Scientist: What surface does this nanobody cover on its target, a virulence factor from Gammaproteobacteria?

The target sequence is: MHYAIVINLDYENYPYQQCSELWGEIKQRMMNVGFRNDGRLFKTTLGADQACEVAREVIESIEADYPIYQDSLLNDYIKEFYGYDHGSSTNLLLPPVAGIMINE

The starting nanobody is: EVQLVESGGGLVQPGGSLTLSCAASGFTLSDYNMAWYRQAPGKKRELVAYIETSGSTLYMKSVKGRFTISRDNAKNSVYLQMNSLRAEDTAVYYCAAGENIVDLEYWGQGTLVTVSS

Colleague: It covers helices and neighboring loop and strand residues, where hydrophobic target V33, L46 and V54 lie near polar N32 and acidic E53, E57 and E60. Numbering is sequential along each chain, without an antibody scheme. All structures and binding outcomes here are a computer model's predictions about the interface, not measurements. Each nanobody variant is compared with the reference, the best design so far.

Scientist: Take Y50->F, E52->D and Y59->F in CDR2, with N100->Q in CDR3.

Colleague: Binder Y50 rests on target V33, and N100 on target V33 and G34. E52 grazes target N32 and V33, and Y59 target E57. The variant ranks far worse, with no reliable pose, so contacts cannot explain it. Even conservative mutations can be costly together.

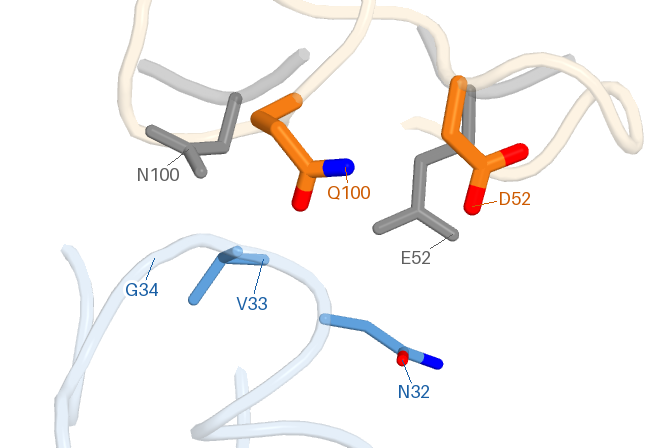
N100->Q and E52->D are overlaid on the reference pose near target N32, V33 and G34, with old side chains gray, new ones orange and target residues blue. Dashes in these pictures mark polar contacts in a single prediction; a bond that most other predictions lack is treated as absent in the text.

Scientist: What about L58->F alone?

Colleague: This CDR2 leucine lies against target E57. Computed binding goes down, and the nanobody's placement becomes uncertain. A rigid ring may fit less well there than a smaller, branched side chain.

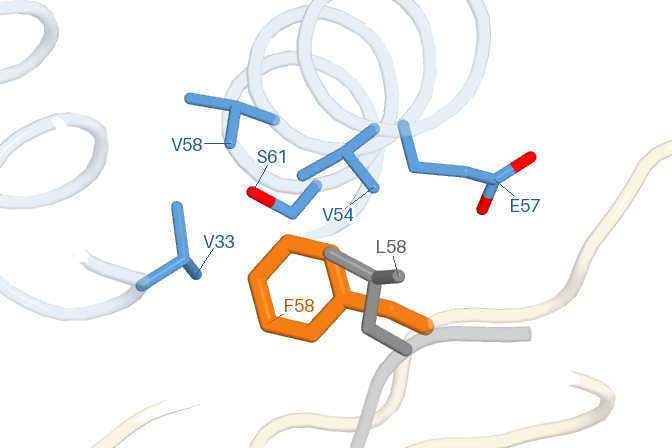
L58->F is shown with target V33, V54, E57 and V58.

Scientist: And L58->W, Y59->D, N100->S and I101->V?

Colleague: Binder L58 and Y59 border target E57, N100 meets target V33 and G34, and I101 in CDR3 covers target L46 and V54. This comes out far behind in the prediction, without a dependable pose. Reshaping several packing residues at once may spoil the fit.

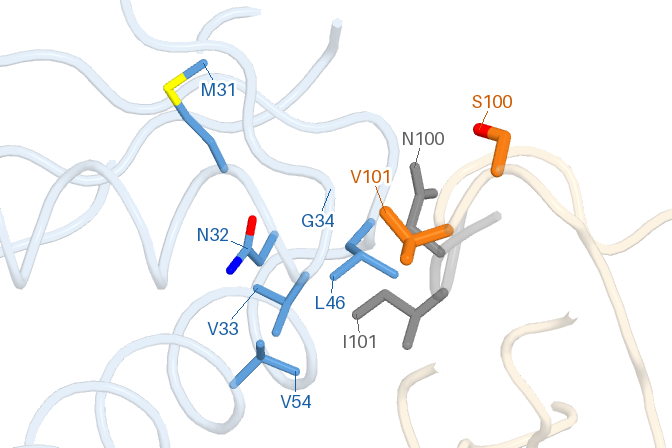
I101->V and N100->S are overlaid on the reference pose near target V33, G34, L46 and V54.

Scientist: How do Y50->A, L58->R, Y59->D and I101->G fare?

Colleague: The old residues span target V33, E57, L46 and V54. The set is computed to be highly unfavorable, and no clear pose emerges. Alanine and glycine remove much nonpolar surface, a plausible cost.

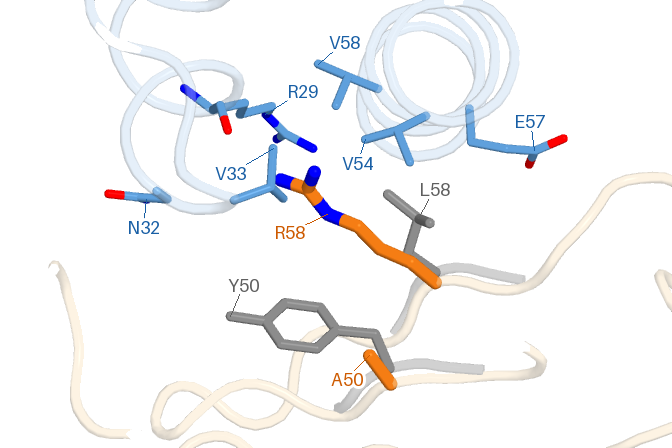
L58->R and Y50->A are overlaid on the reference pose near target N32, V33 and E57.

Scientist: Consider D31->S, S54->D, E99->D and L104->P.

Colleague: These span all three CDRs, and none touches the target steadily. The variant ranks far worse and cannot be placed reliably. Direct contacts offer no explanation, though proline might distort CDR3.

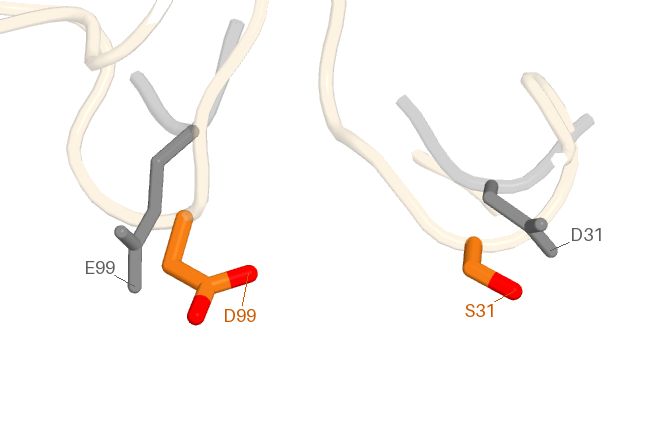
E99->D and D31->S are shown with no target residue close enough to draw.

Scientist: What follows from D31->S, M34->V, E52->D and I101->E?

Colleague: Binder D31 and M34 in CDR1 lack steady contacts, E52 skims target N32 and V33, and I101 sits on target L46 and V54. Computed binding goes down sharply, leaving the pose unresolved. Burying a charge against that hydrophobic pair could contribute.

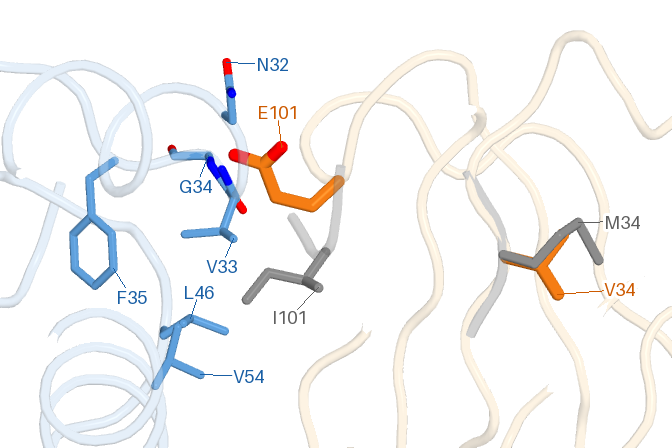
I101->E and M34->V are overlaid on the reference pose near target V33, L46 and V54.

Scientist: And S56->Y alone?

Colleague: This CDR2 serine has no steady target partner. The variant ranks better and becomes the reference. Y56 reaches target S61, while framework L47 gains a backbone hydrogen bond to target Q50, which binder M60 also contacts. The larger side chain probably bridges a gap that serine cannot.

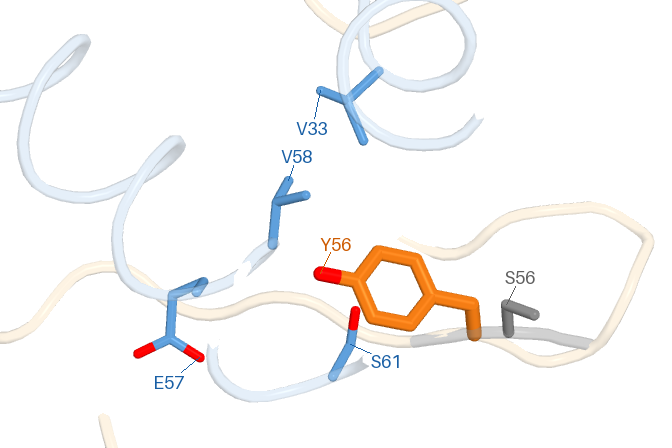
S56->Y is shown with target V33, E57, V58 and S61.

Scientist: What about S30->G, E52->S, Y56->L and I101->L?

Colleague: Binder S30 in CDR1 has no steady contact, E52 grazes target N32 and V33, and Y56 meets target S61. I101 touches target L46 and V54 and shares a backbone hydrogen bond with target V33. The variant comes out ahead in the prediction, so all four mutations carry forward.

L56 now lies against target R29. L101 keeps the backbone bond and nestles against target V33 and V54. Binder Y50 gains packing on target V33 and hydrogen bonds to the side chain and backbone of target N32. The target Q50 contacts disappear, as does binder L58's contact with target V54. The smaller S52 may give Y50 room, although no mutation is isolated.

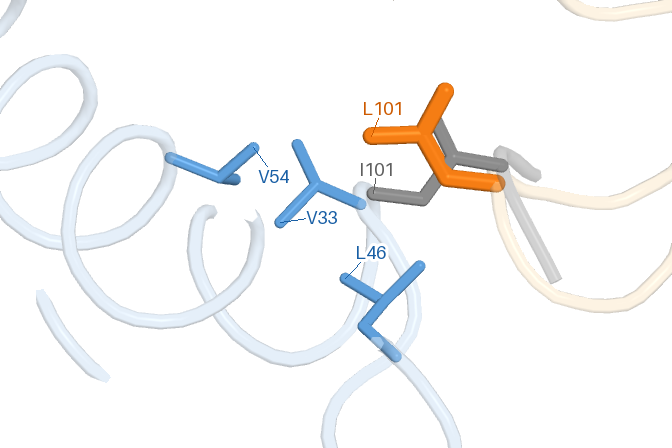
I101->L is shown with target V33, L46 and V54.

Scientist: Take Y50->G, L58->V, N100->Q and V102->W.

Colleague: Y50 bonds to target N32, L58 lies across target V33, E57 and V58, N100 meets target V33 and G34, and V102 touches target L46. These mutations are expected to hurt greatly, and the pose is uncertain. Losing the tyrosine or crowding CDR3 could be responsible.

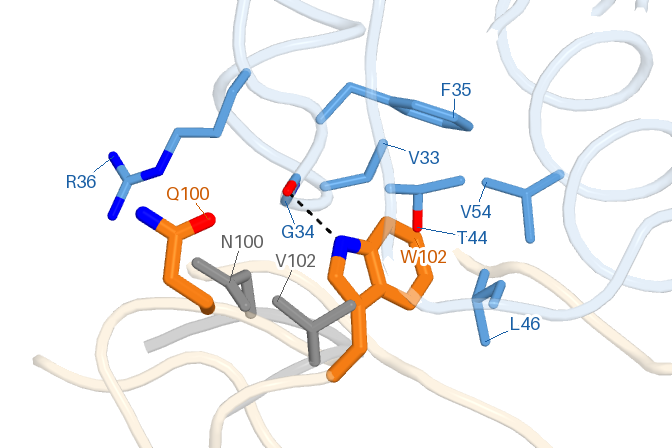
V102->W and N100->Q are shown with target V33, G34 and L46.

Scientist: What does V102->T do by itself?

Colleague: This CDR3 valine rests on target L46. Computed binding is about unchanged, so the reference stays. Threonine retains that contact and adds target G34, its similar branched shape probably letting it stand in.

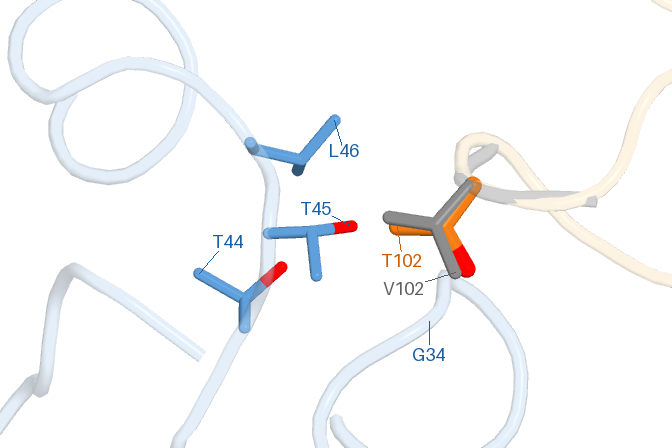
V102->T is shown with target G34, T44, T45 and L46.

Scientist: And S52->E, S54->D, L101->I and E105->R?

Colleague: S52 brushes target N32, L101 sits on target V33 and V54, and binder S54 and E105 lack steady contacts. The variant ranks far worse. I101 keeps the backbone bond but shifts its packing from target V33 to L46. Binder Y59 gains a backbone hydrogen bond to target E57, while Y50 loses its bonds to target N32. This suggests that S52, L101 or both support Y50's position, though the other charge changes may matter too.

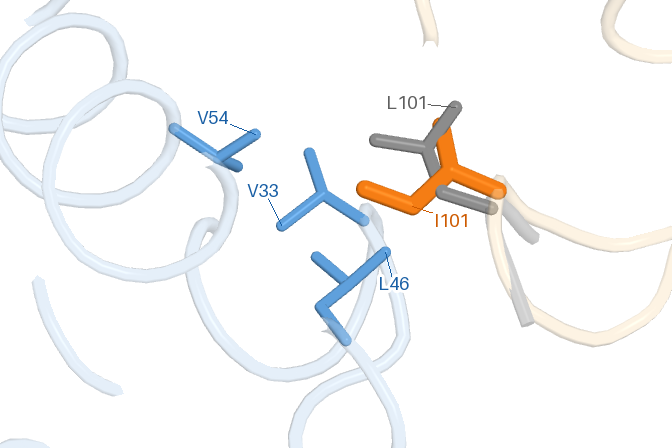
L101->I is shown with target V33, L46 and V54.

Scientist: How about N33->H, Y50->K, L58->W and N100->E?

Colleague: Binder N33 in CDR1 grazes target N32, Y50 bonds to it, and Y50, L58 and N100 surround target V33. Computed binding goes down steeply, with no trustworthy pose. New charges and a bulky ring may suit that valine poorly.

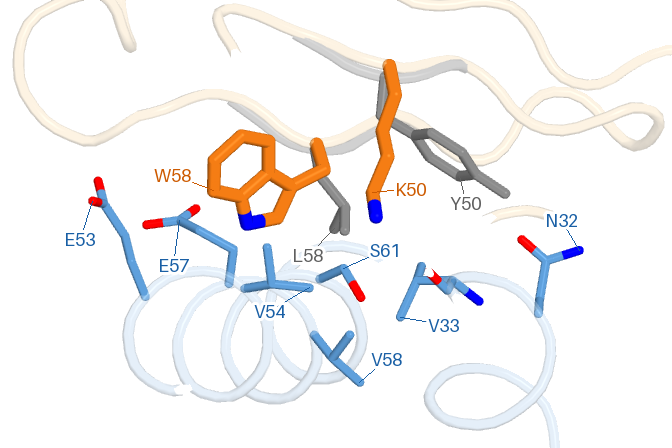
L58->W and Y50->K are overlaid on the reference pose near target N32, V33 and E57.

Scientist: Consider N33->M, L56->W, E99->T and L101->Y.

Colleague: Binder N33 and E99 skim target N32, L56 meets target R29, and L101 contacts target V33 and V54. The combination is computed to be very unfavorable, its placement unclear. The larger side chains may overfill the interface.

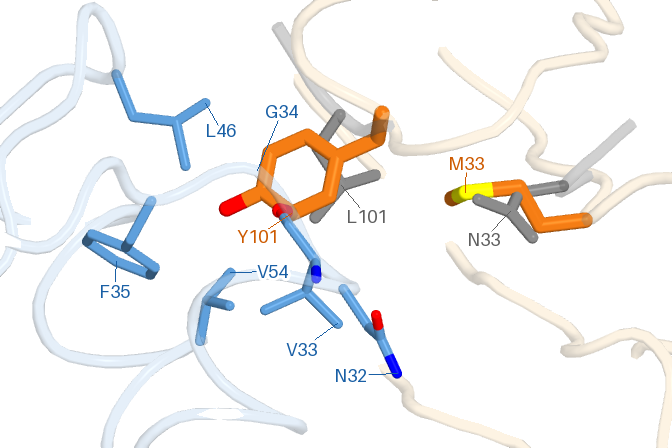
L101->Y and N33->M are shown with target N32, V33, L46 and V54.

Scientist: What happens with N33->D, Y50->G, S52->P and L58->Y?

Colleague: The first three cluster around target N32, and L58 covers target V33, E57 and V58. This lands far behind in the prediction, without a settled pose. Glycine cannot supply tyrosine's side-chain hydrogen bonds, and proline may strain CDR2.

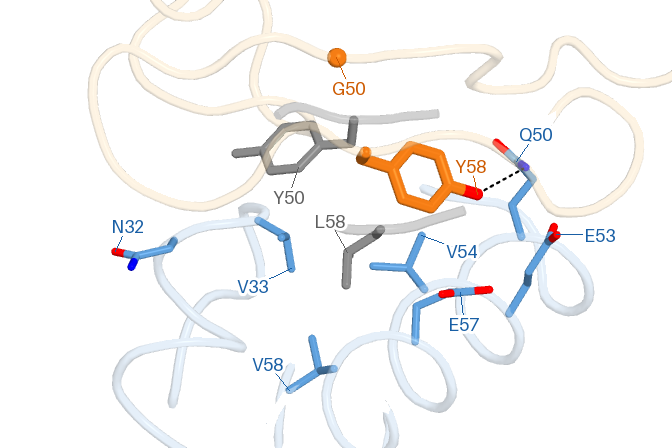
L58->Y and Y50->G are shown with target N32, V33, E57 and V58.

Scientist: And L56->Y, Y59->K, V102->T and D103->K?

Colleague: L56 rests on target R29, Y59 brushes target E57, V102 meets target L46, and D103 has no steady partner. The variant ranks better and becomes the reference.

Y56 now lies across target R29, N32 and V33, hydrogen bonding to N32 and the backbone of R29. T102 adds target G34. Binder N33 gains a hydrogen bond to target N32 and M60 reaches target E57, while L58 leaves target V33. Tyrosine's ring and hydroxyl plausibly help, and V102->T alone is about neutral. The lysines form no salt bridges but might complement the acidic target from a distance, so the credit cannot be assigned.

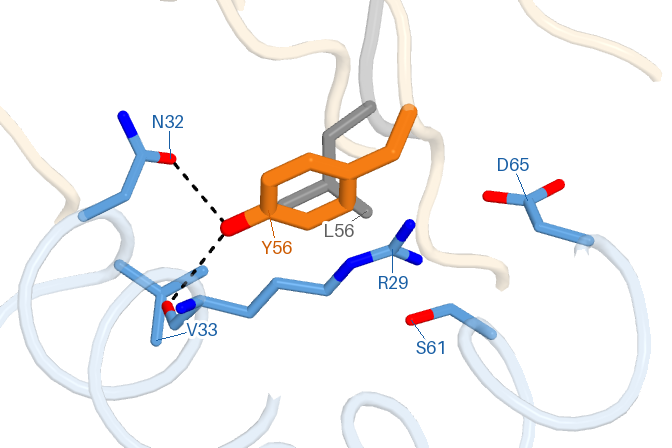
L56->Y is shown with target R29, N32 and V33.

Scientist: Take Y56->S, K59->Y, L101->I and T102->V.

Colleague: Y56 bonds to target R29 and N32, K59 grazes target E57, L101 covers target V33 and V54, and T102 touches target G34 and L46. The set is expected to hurt considerably. S56 has no steady contact, binder N33 loses its bond to target N32, I101 shifts toward target L46, and V102 gives up target G34. Dismantling the tyrosine's network is a likely contributor.

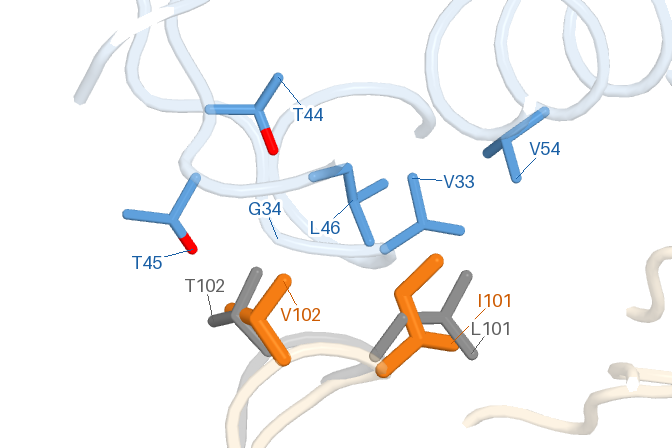
T102->V and L101->I are shown with target V33, G34, L46 and V54.

Scientist: What about Y50->L, T57->L, N100->T and L101->I?

Colleague: Y50 bonds to target N32, T57 in CDR2 skims target S61, and Y50, N100 and L101 all touch target V33. The variant ranks far worse, with no reliable geometry. Leucine lacks tyrosine's hydroxyl, one possible cause among several.

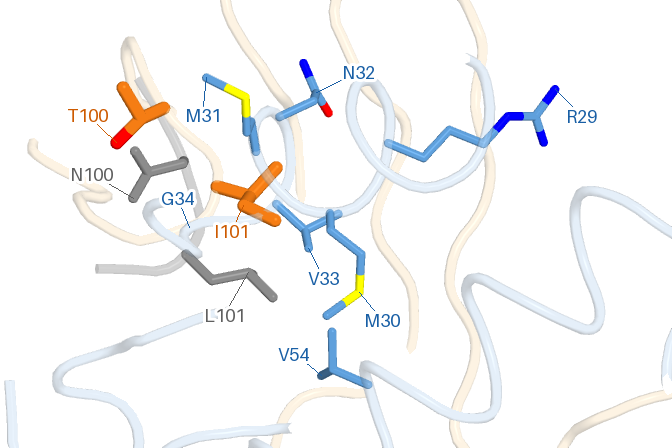
L101->I and N100->T are overlaid on the reference pose near target V33, G34 and V54.

Scientist: And T102->N alone?

Colleague: The threonine sits against target G34 and L46. Computed binding goes down. Asparagine trades that packing for hydrogen bonds to target T45 and the G34 backbone, while binder M60 gains target V54. Polar groups must shed water to pair, so the new bonds may not repay the lost packing.

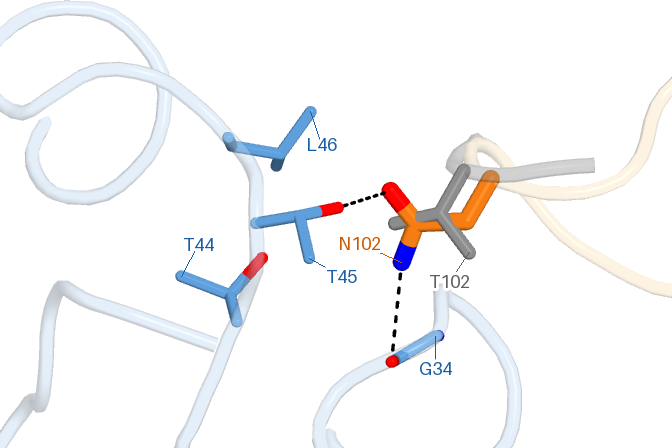
T102->N is shown with target G34, T44, T45 and L46.

Scientist: How do Y56->S, K59->Y, L101->I and T102->R fare?

Colleague: Y56 spans target R29, N32 and V33, K59 brushes target E57, and the CDR3 pair covers target V33, G34, L46 and V54. This comes out far behind in the prediction, with an uncertain pose. Removing the tyrosine and putting a long, charged side chain beside target L46 may both be costly.

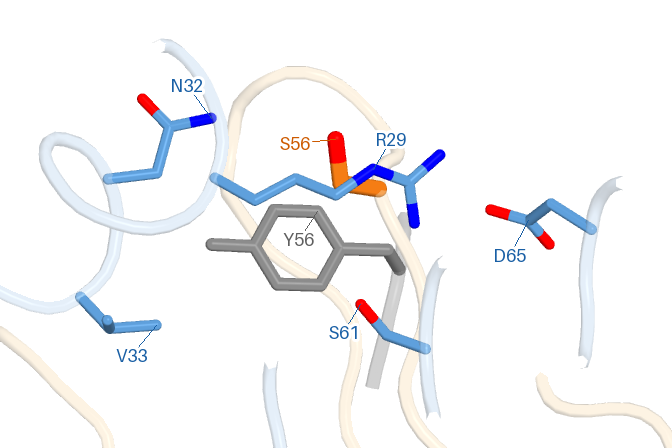
Y56->S is shown with target R29, N32 and V33.

Scientist: Which design is best overall?

Colleague: The one carrying S30->G, E52->S, S56->Y, Y59->K, I101->L, V102->T and D103->K. It ranks far better than the start, with a confidently predicted interface.

Its sequence is: EVQLVESGGGLVQPGGSLTLSCAASGFTLGDYNMAWYRQAPGKKRELVAYISTSGYTLKMKSVKGRFTISRDNAKNSVYLQMNSLRAEDTAVYYCAAGENLTKLEYWGQGTLVTVSS

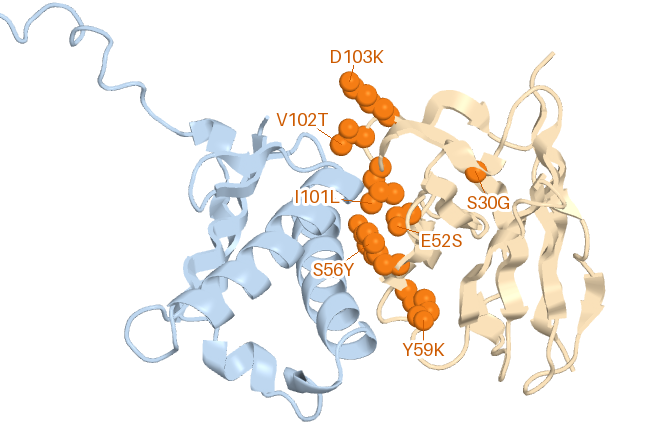
The final complex shows the target in pale blue and the binder in pale orange, with side chains that differ from the start as orange spheres.

Scientist: So what does this target want from a binder?

Colleague: The predictions favor hydrogen bonds around target N32 and close packing around target V33. Binder tyrosines at 50 and 56 supply both, supported by N33 and perhaps a small residue at 52. They also favor moderately sized packing residues: L58 against target E57 and V58, N100 against target V33 and G34, L101 against target V33 and V54, and threonine or valine at 102 against target L46.

Framework M60, K61 and K64 cover the acidic helix, with K64 forming salt bridges to target E57 and E60, though no variant tests these positions.

The clearest things to avoid are phenylalanine at binder 58 and asparagine at 102. Combined mutations also argue, less specifically, against removing Y50, shrinking Y56 to serine, or putting charges and large rings at 100 through 102.